Antibody Fv design against Hymenobacter thioredoxin

The target was thioredoxin from Hymenobacter: MTFVSQLSPPPHTTDTAVLLVLLPITTNDSRQQHRIRVALEQLQQQLSPAIRVLKIDEATHPAVVHSFHAQQLPACVLVRQGVELWRQQGLPDAENEVALLLSKLTYNDPTCTVS

The starting Fv, numbered sequentially along each chain: VH: EVQLQQSGTVLARPGTSVKMSCKASGYTFTNYDIHWVKQRPGQGLEWIGSIYPGDGKTNYKQKFKGKAKLTAVTSASTAYMEVNSLTNEDSAVYYCTRAQSVLHLDYWGQGTLVTVSA VL: DIQMTQTTSSLSASLGDRVTIGCRASQDIDDALNWYQQKPDGAVRLLIYYTDLSGSGVPSRFSGSGSGTHFSLTISNLEQEDIGTYFCHQIYSDSITFGSGTKLEIK

Modelled complex:
């Protein structure tokens, strides 16, 4: 599993959310893998710094992917402070979902106790 | 509030079995994995295995296959672990913990102490 | 299995200190590392996930850093309640493993 922003990662805080992109076994289609990676890098640029994109392949991490119990793959899951905020079937769409994903972060603003 | 309440201390003889419980509250029990972790006195944490109460599927560390049995009763929101053929090496505190997405062990039970002595 | 090594088994520090606890993986695990605190009474909680992201309700004086094979947990402005044992935990492989723990005491 790898964070998509490795090439040009923006600064992030300890409150940064993670968008997990769960990919099915696609061992025979390197062209599709490349297209997905490029699309997720574009999405990462638009979501930074509030959301980091993490790509997880079933081919290399089957138990981790299955632990999310998605009914179908691909799927994506948004997590903040260790808590799942949202999920969907299918790949994220950079053109239509940036505002939606960012809106999920304002729903449950966890407040730490201030000393 | 998410809580995992574990059963009390067990004093056991070698060769017997122990079954301990982990009662969950404050969340939808069938939507999260329950993991079990062993800690011997003065030592680190060792993963035993997991169960998904939604379908009853289990995963075990190879060392614990046949040694530990994980079950769940969804109507009681309770996970169970049975450890068989007890030896002194099984004397430990056993924790249940909830796995959030990406195997976050975010809420832990208070632990069950098992002491095996002849 | 991926071995997780915490070479410092115990630490003593004073209130208000800045403390750093290390963890090393036997192979590159990207950022797939969590930190847990175990209180003296045995209670365990998640502090940090994915190297440097804070768990729910965790004070800001706890921070994580690192990548690949070398990771650190830093506690700034040490408080009495921070007494306990700190464990790293890798989630990169299907075979989950923990570090051996670092016990923190206040002198």
């Amino acid at each position: 599993m790898t964070f998509v922003s490795q090439l040009s990662p923006p600064p992030h805080t300890t409150d940064t959310a993670v968008l997990l992109v769960l990919l099915p076994i696609t061992t025979n289609d390197s062209r599709q893998q490349h297209r997905i990676r490029v699309a997720l890098e574009q999405l990462q640029q638009q979501l930074s710094p509030a959301i980091r994109v993490l790509k997880i392949d079933e081919a290399t991490h089957p138990a981790v992917v299955h632990s999310f119990h998605a009914q179908q793959l691909p799927a994506c899951v948004l997590v903040r402070q260790g808590v799942e905020l949202w999920r969907q079937q299918g790949l994220p769409d950079a053109e239509n979902e940036v505002a939606l994903l960012l809106s999920k972060l304002t729903y449950n603003d966890p407040t730490c106790t201030v000393s | 509030e998410v809580q995992l309440q574990q059963s009390g201390t067990v004093l056991a003889r070698p060769g017997t079995s122990v079954k301990m419980s982990c009662k969950a509250s404050g969340y939808t029990f069938t939507n999260y994995d329950i993991h079990w972790v062993k800690q011997r006195p003065g030592q680190g944490l060792e993963w035993i295995g997991s169960i998904y109460p939604g379908d009853g599927k289990t995963n075990y560390k190879q060392k614990f296959k046949g040694k530990a049995k994980l079950t769940a009763v969804t109507s009681a929101s309770t996970a169970y672990m049975e450890v068989n053929s007890l030896t002194n090496e099984d004397s430990a505190v056993y924790y249940c913990t909830r796995a959030q997405s990406v195997l976050h062990l975010d809420y832990w039970g208070q632990g069950t102490l098992v002491t095996v002595s002849a | 299995d991926i071995q997780m090594t915490q070479t410092t088994s115990s630490l003593s520090a004073s209130l208000g200190d800045r403390v750093t606890i290390g963890c090393r993986a036997s192979q590159d695990i990207d950022d797939a590392l969590n930190w847990y605190q175990q209180k003296p009474d045995g209670a365990v909680r998640l502090l940090i996930y994915y190297t440097d992201l804070s768990g729910s309700g965790v004070p800001s004086r706890f921070s994580g850093s690192g990548s690949g094979t070398h990771f650190s947990l830093t506690i700034s402005n040490l408080e009495q309640e921070d007494i306990g044992t700190y464990f790293c935990h890798q989630i990169y492989s299907d075979s989950i493993t923990f570090g051996s723990g670092t016990k923190l005491e206040i002198k």

All structures, and all rises, falls and ties in affinity, were computed rather than measured.

The first candidate combined heavy-chain D33G and D106E with light-chain L53E. D33 had hydrogen-bonded to target H69, D106 had grazed target G82, and L53 had rested on target T16. The complex was predicted to be far looser than with the starting template. No reliable pose emerged; removing a hydrogen-bonding group and charging a greasy position may both have hurt.

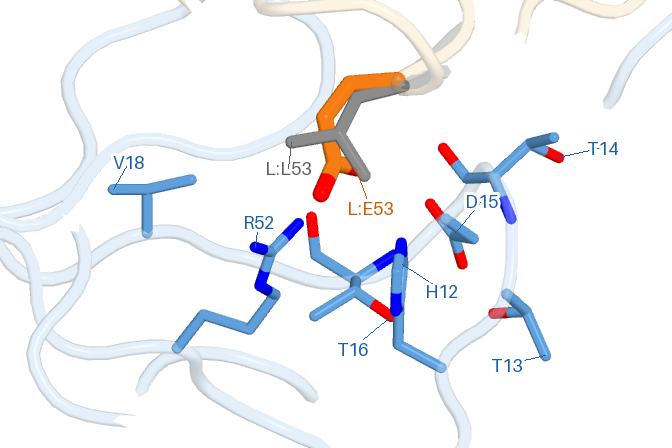
Light-chain L53E overlaid on the earlier pose near target T16, V18 and R52, with the old side chain gray, the new one orange and target residues blue. Throughout, dashed lines are the polar contacts of just the one model drawn; the text counts only contacts that most of the models share.

Light-chain D30G removed a side chain that had brushed target M1 and T2. Introducing it decreased predicted affinity. Glycine made no lasting contact, and light-chain D52 lost target H12. Extra flexibility in CDR-L1 was a possible cause.

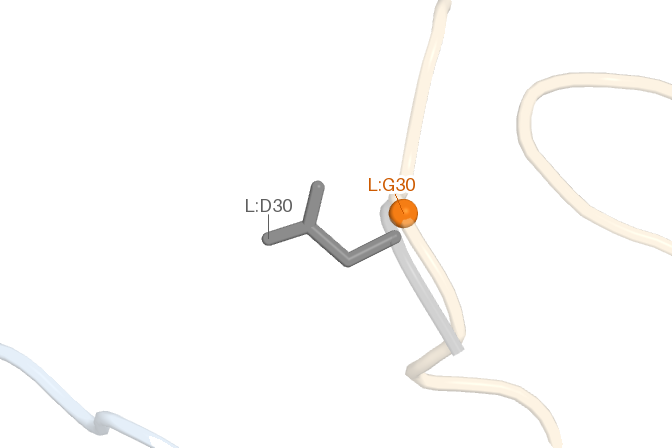
Light-chain D30G with the old binder overlaid on the new pose and no target residue close enough to draw.

Light-chain A32M lengthened a residue that had only grazed target M1. The variant showed essentially no change in computed affinity, so the template stayed. Methionine reached target H61 and V64, but hydrogen bonds from light-chain D52 and D94 disappeared, perhaps cancelling the benefit.

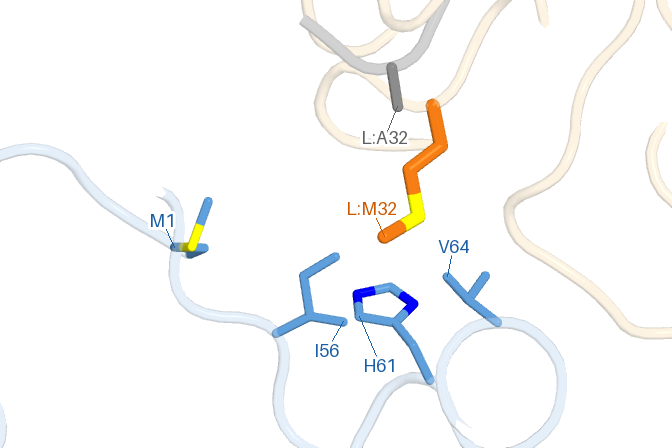
Light-chain A32M with target M1, I56, H61 and V64.

Heavy-chain D33T and S101G came with light-chain S56L. D33 had bonded to target H69, S101 had touched target F68 and bonded to E84, and S56 had shared a backbone hydrogen bond with target Q81. The modelled complex was looser than with the template. T33 and L56 kept their bonds, but the pose shifted, and G101 traded its contacts for a backbone bond to target S67. Losing the side chain beside F68 may have contributed.

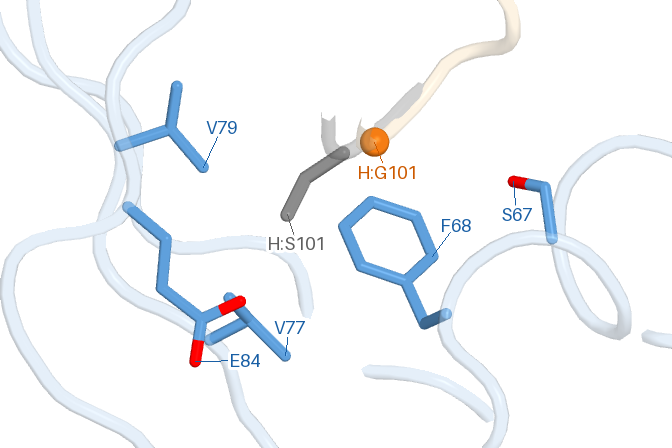
Heavy-chain S101G with target S67, F68 and E84.

Heavy-chain V102L was tried with light-chain D94Y and I96T. V102 had sat against target L20 and F68, D94 had touched target A63 and bonded to its backbone, and I96 had no regular partner. Introducing these swaps increased predicted affinity, and the candidate became the template. L102 kept the same hydrophobic partners, while Y94 spread over target P62, A63 and H66 and hydrogen-bonded to H66. T96 made no contact, and light-chain D30 settled against target H61. The larger side chains probably covered the surface better, though none was tested alone.

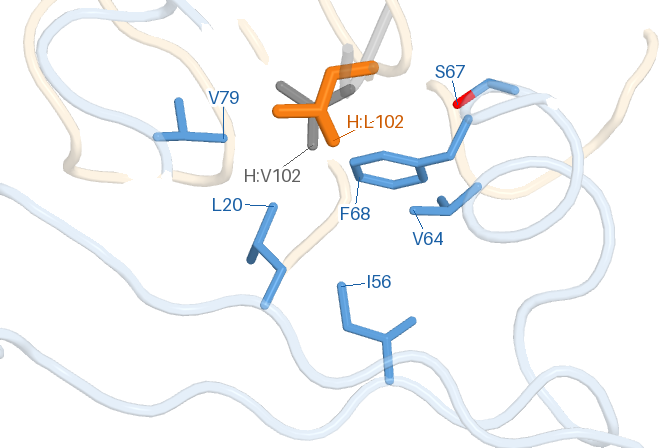
Heavy-chain V102L with target L20, V64, F68 and V79.

Heavy-chain K57E reversed a charge in CDR-H2 that had no lasting target contact. The variant showed a loss in predicted affinity. Glutamate found no partner either, so the contacts did not explain the result.

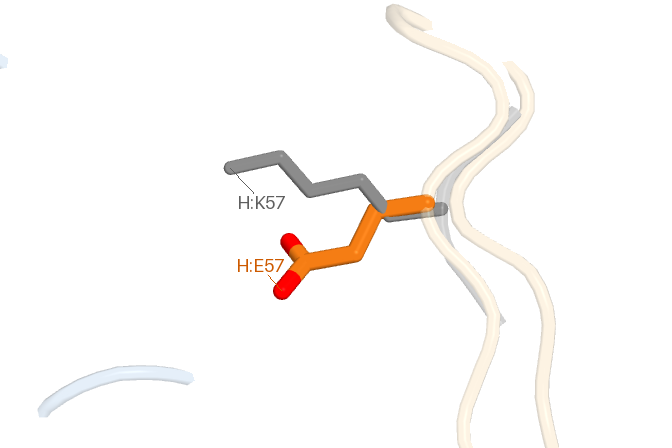
Heavy-chain K57E, with no target residue close enough to draw.

Heavy-chain Y52K was combined with light-chain Y49P and S54F. Y52 had leaned on target H69, the framework residue Y49 had covered target V79, Q81 and G82 and bonded to the G82 backbone, and S54 had skimmed target T14, Q81 and G82. The complex was expected to be much looser than with the template. It could not be placed reliably, plausibly because contacting aromatic rings were gone and proline strained the framework.

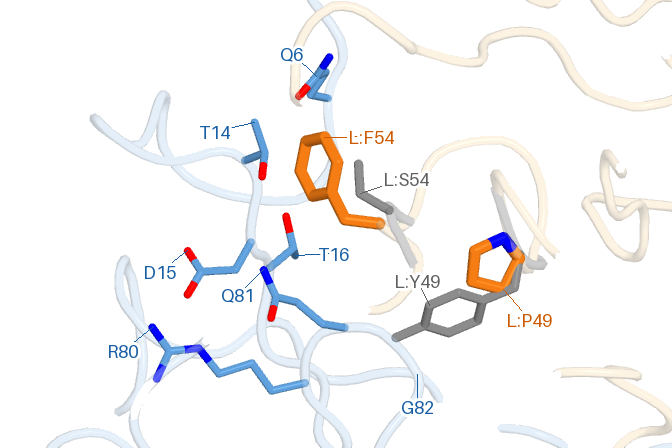
Light-chain Y49P and S54F overlaid on the earlier pose near target T14, Q81 and G82.

Light-chain L53S shortened a residue that by then rested on target V18. Introducing it sharply decreased predicted affinity, and no dependable pose remained. This swap stood alone, which suggested that hydrophobic cover over V18 was important and that a small polar side chain could not supply it.

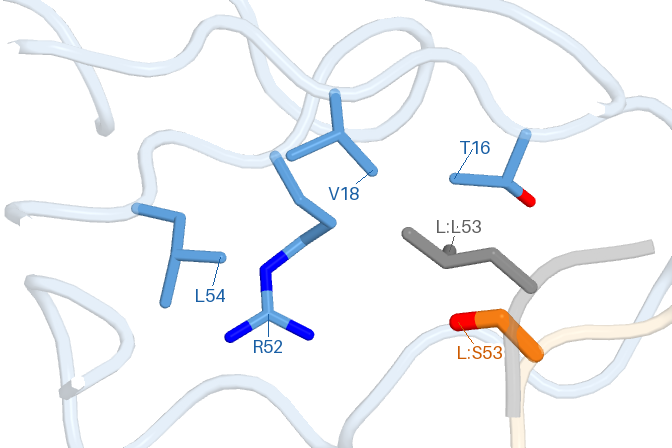
Light-chain L53S with target T16, V18, R52 and L54.

The next candidate carried light-chain D30N, S54G and I91L. D30 had touched and hydrogen-bonded to target H61, S54 had skimmed target T14, Q81 and G82, and I91 had grazed target A63 and V64. The variant showed a loss in computed affinity. N30 kept the H61 contacts, G54 made a backbone bond to T14, and L91 remained marginal. Heavy-chain S101 lost its bond to target E84, but the contacts gave no clear explanation.

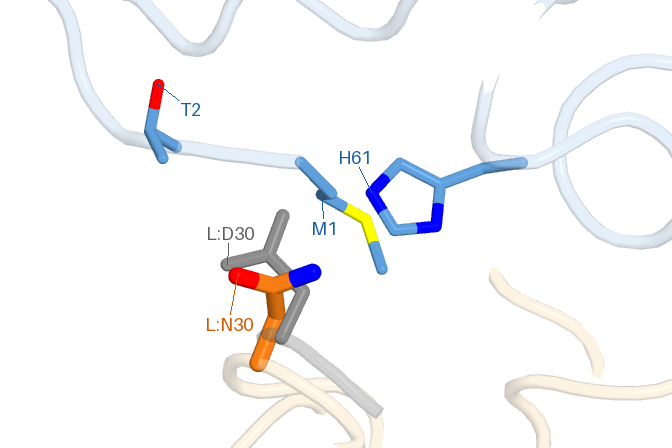
Light-chain D30N with target M1, T2 and H61.

Heavy-chain Y32T and Y52N accompanied light-chain Y49H. Y32 had no regular partner, Y52 had lain against target H69, and Y49 had covered the target's V79 to G82 stretch. The predicted complex was far looser than with the template, and its pose was uncertain. Smaller, more polar residues probably could not replace the contacting tyrosines.

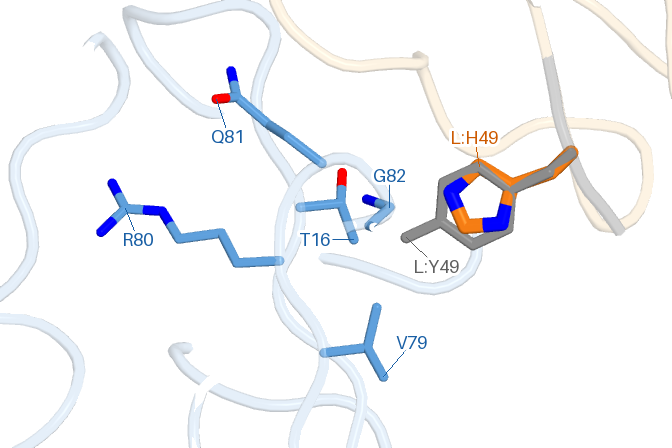
Light-chain Y49H overlaid on the earlier pose near target V79, Q81 and G82.

Heavy-chain D106S changed a CDR-H3 residue that had no persistent target contact in the template. Introducing it increased predicted affinity, and it was carried forward. Serine made no contact either. Light-chain S54 settled against target T14, while heavy-chain S101 lost its bond to target E84. The benefit was presumably indirect, through loop shape or removal of the charge.

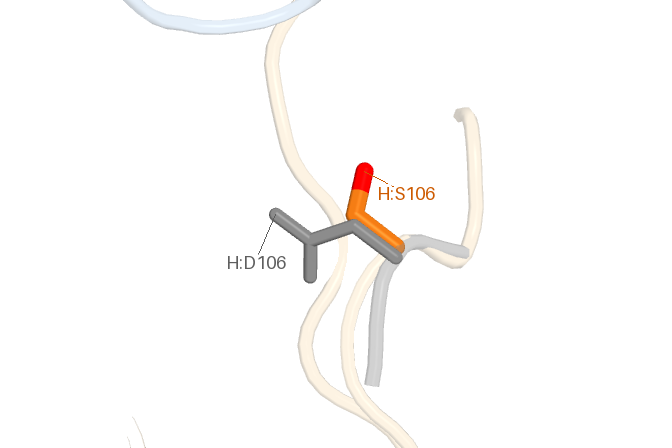
Heavy-chain D106S, with no target residue close enough to draw.

Heavy-chain D33H was joined by light-chain Y92S and Y94L. D33 had bonded to target H69, Y92 had rested on target H61, and Y94 had touched target A63 and bonded to H66. The variant showed a large loss in predicted affinity. No trustworthy pose was found, perhaps because the swaps disturbed the partners of these target histidines all at once.

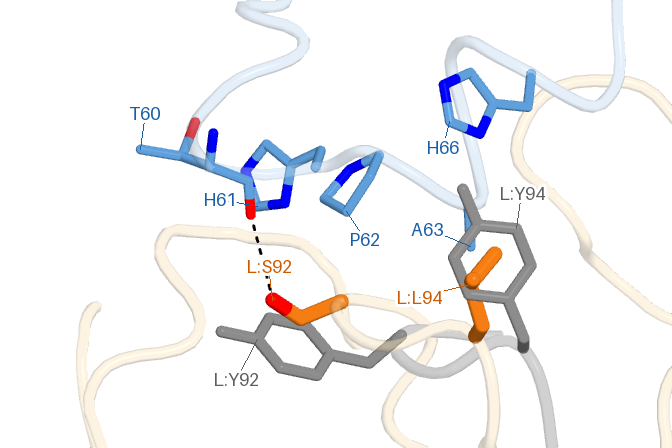
Light-chain Y94L and Y92S with target H61, A63 and H66.

Heavy-chain S101T came with light-chain D30W and Y49H. S101 had touched target F68, D30 had bonded to target H61, and Y49 had covered target Q81 and G82. The modelled complex was much looser than with the template. T101 touched F68 and target V79, W30 moved to target T60, and H49 had no lasting contact. The pose shifted and heavy-chain Q100 and H104 lost their bonds to the G82 backbone, so a weakened hold on that loop was a likely cause.

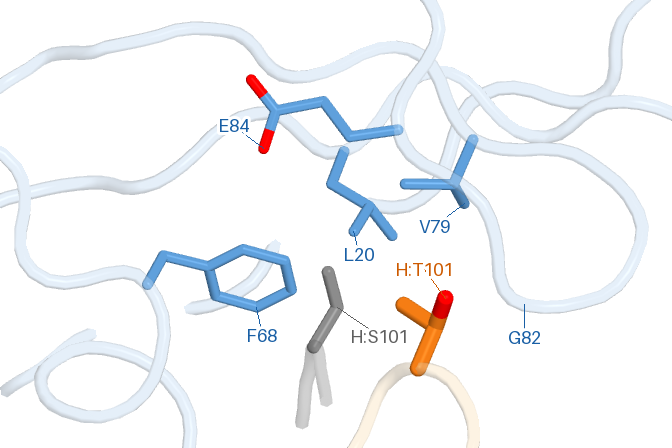
Heavy-chain S101T with target F68, V79 and G82.

Heavy-chain K57E, A99S and H104N were tried together. K57 and A99 had no regular partners, while H104 had touched target G82 and bonded to its backbone. Introducing them increased predicted affinity, and all entered the template. E57 and S99 made no contacts, N104 kept the bond with a smaller side chain, and light-chain Y49 regained a bond to the target Q81 backbone. A better fit around this loop may have helped. Since K57E alone had scored worse earlier, the other swaps were the likelier contributors.

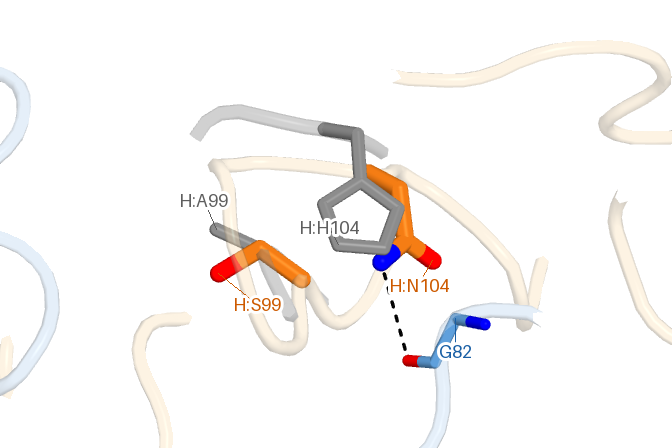
Heavy-chain H104N and A99S with target G82.

Light-chain D30E, Y49N and S54D followed. D30 had bonded to target H61, Y49 had covered target V79 and bonded to the Q81 and G82 backbone, and S54 had shared a backbone bond with target T14. The variant showed a loss in computed affinity. E30 still touched H61, but N49 and D54 only skimmed the target. All those hydrogen bonds vanished, which probably outweighed new contacts elsewhere with target A63 and V64.

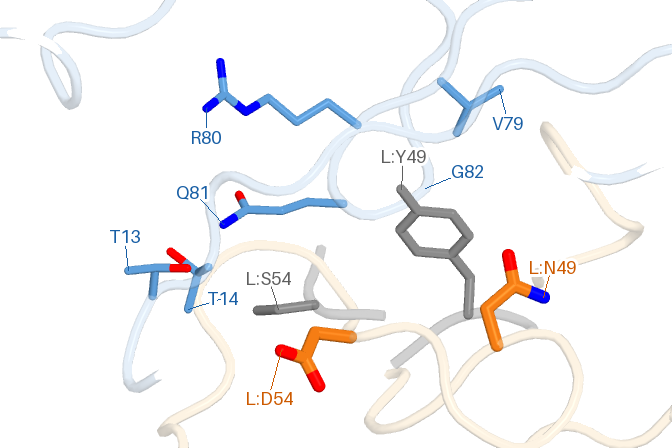
Light-chain Y49N and S54D with target T14, V79, Q81 and G82.

Heavy-chain Q100Y was combined with light-chain I91V and Y94E. Q100 had touched target G82 and V83 and bonded to the G82 backbone, I91 had grazed target V64, and Y94 had engaged target A63 and H66. The complex was predicted to be far looser than with the template. Y100 touched G82 and target E84 without bonding, V91 stayed marginal, and E94 kept only A63. Light-chain Y49 also lost its bond to target Q81. Weaker contact at both the loop and H66 was a plausible reason.

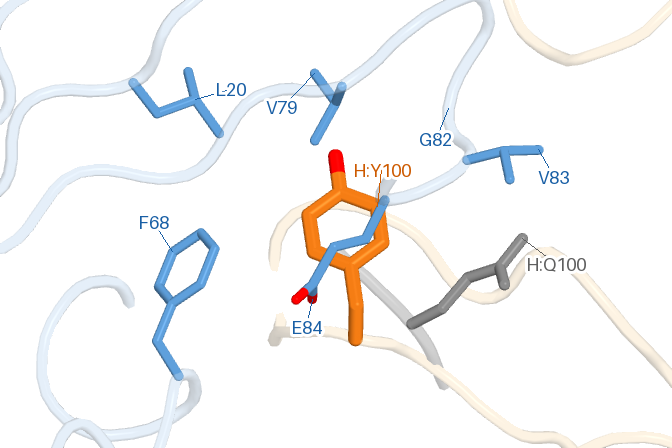
Heavy-chain Q100Y with target G82, V83 and E84.

Heavy-chain N104F came with light-chain D30G and Y94E. N104 had bonded to the target G82 backbone, D30 to target H61, and Y94 to target H66 while covering A63. Introducing these swaps greatly decreased predicted affinity. F104 touched G82 without bonding, and G30 scarcely reached H61. E94 did bond to H66 but no longer lay against it. Both the missing bonds and the missing tyrosine ring may have mattered.

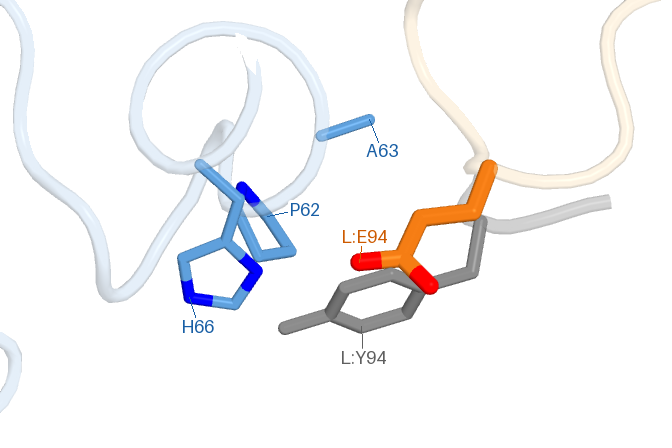
Light-chain Y94E with target P62, A63 and H66.

Heavy-chain Y52T was tried with light-chain D30H and G55Q. Y52 had rested on target H69, D30 had bonded to target H61, and G55 had grazed target Q81. The variant showed a large loss in predicted affinity. T52 hardly reached H69, H30 touched target T60 and H61 without bonding, and Q55 stayed peripheral. Light-chain Y50 gained a bond to H61, but light-chain Y49 lost its bond to Q81. Uncovering H69 may have been part of the cost.

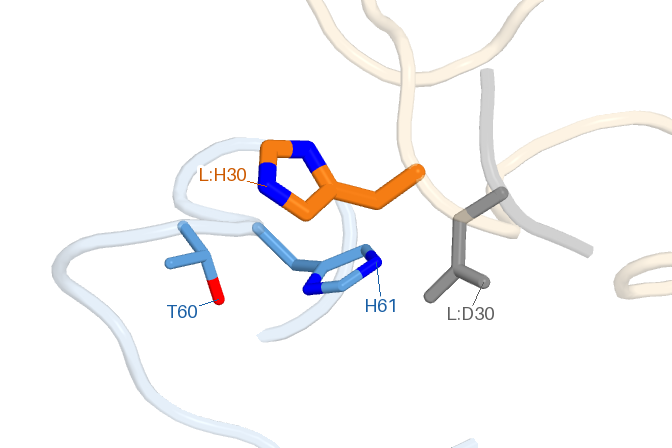
Light-chain D30H with target T60 and H61.

The best design carried heavy-chain K57E, A99S, V102L, H104N and D106S with light-chain D94Y and I96T, and was predicted to bind far better than the start, with a confidently modelled interface: VH: EVQLQQSGTVLARPGTSVKMSCKASGYTFTNYDIHWVKQRPGQGLEWIGSIYPGDGETNYKQKFKGKAKLTAVTSASTAYMEVNSLTNEDSAVYYCTRSQSLLNLSYWGQGTLVTVSA VL: DIQMTQTTSSLSASLGDRVTIGCRASQDIDDALNWYQQKPDGAVRLLIYYTDLSGSGVPSRFSGSGSGTHFSLTISNLEQEDIGTYFCHQIYSYSTTFGSGTKLEIK

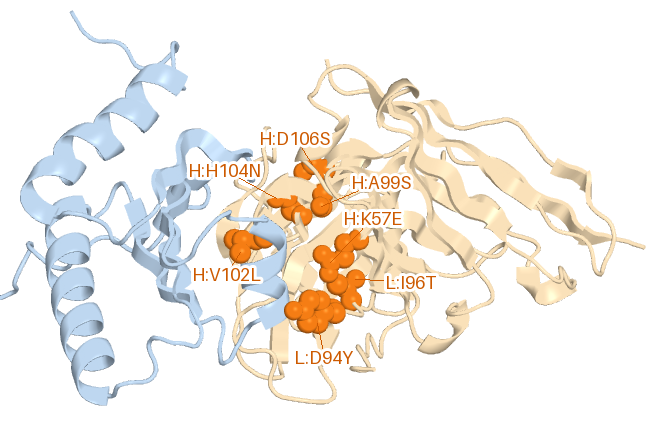
The final complex, with the target pale blue, the binder pale orange and side chains that differ from the start as orange spheres.

The predictions favored hydrophobic cover for the target's nonpolar face: light-chain L53 on V18, heavy-chain L102 on L20 and F68, and light-chain Y50 on L54. At the target's Q81 and G82 backbone they favored hydrogen-bond partners, namely heavy-chain Q100 and N104 and light-chain Y49. Target histidines were best served by tyrosines and aspartates: light-chain D30 and Y92 at H61, light-chain Y94 at H66, and heavy-chain D33 and Y52 at H69. Light-chain D52 kept a salt bridge to target R52 throughout the best design's lineage from start to finish.

The predictions argued against a polar residue at light-chain 53, glycine at light-chain 30, large aromatics at heavy-chain 100 or 104, and replacing the contacting tyrosines. Only light-chain L53S and D30G were isolated among these, so the other warnings rested on combined swaps.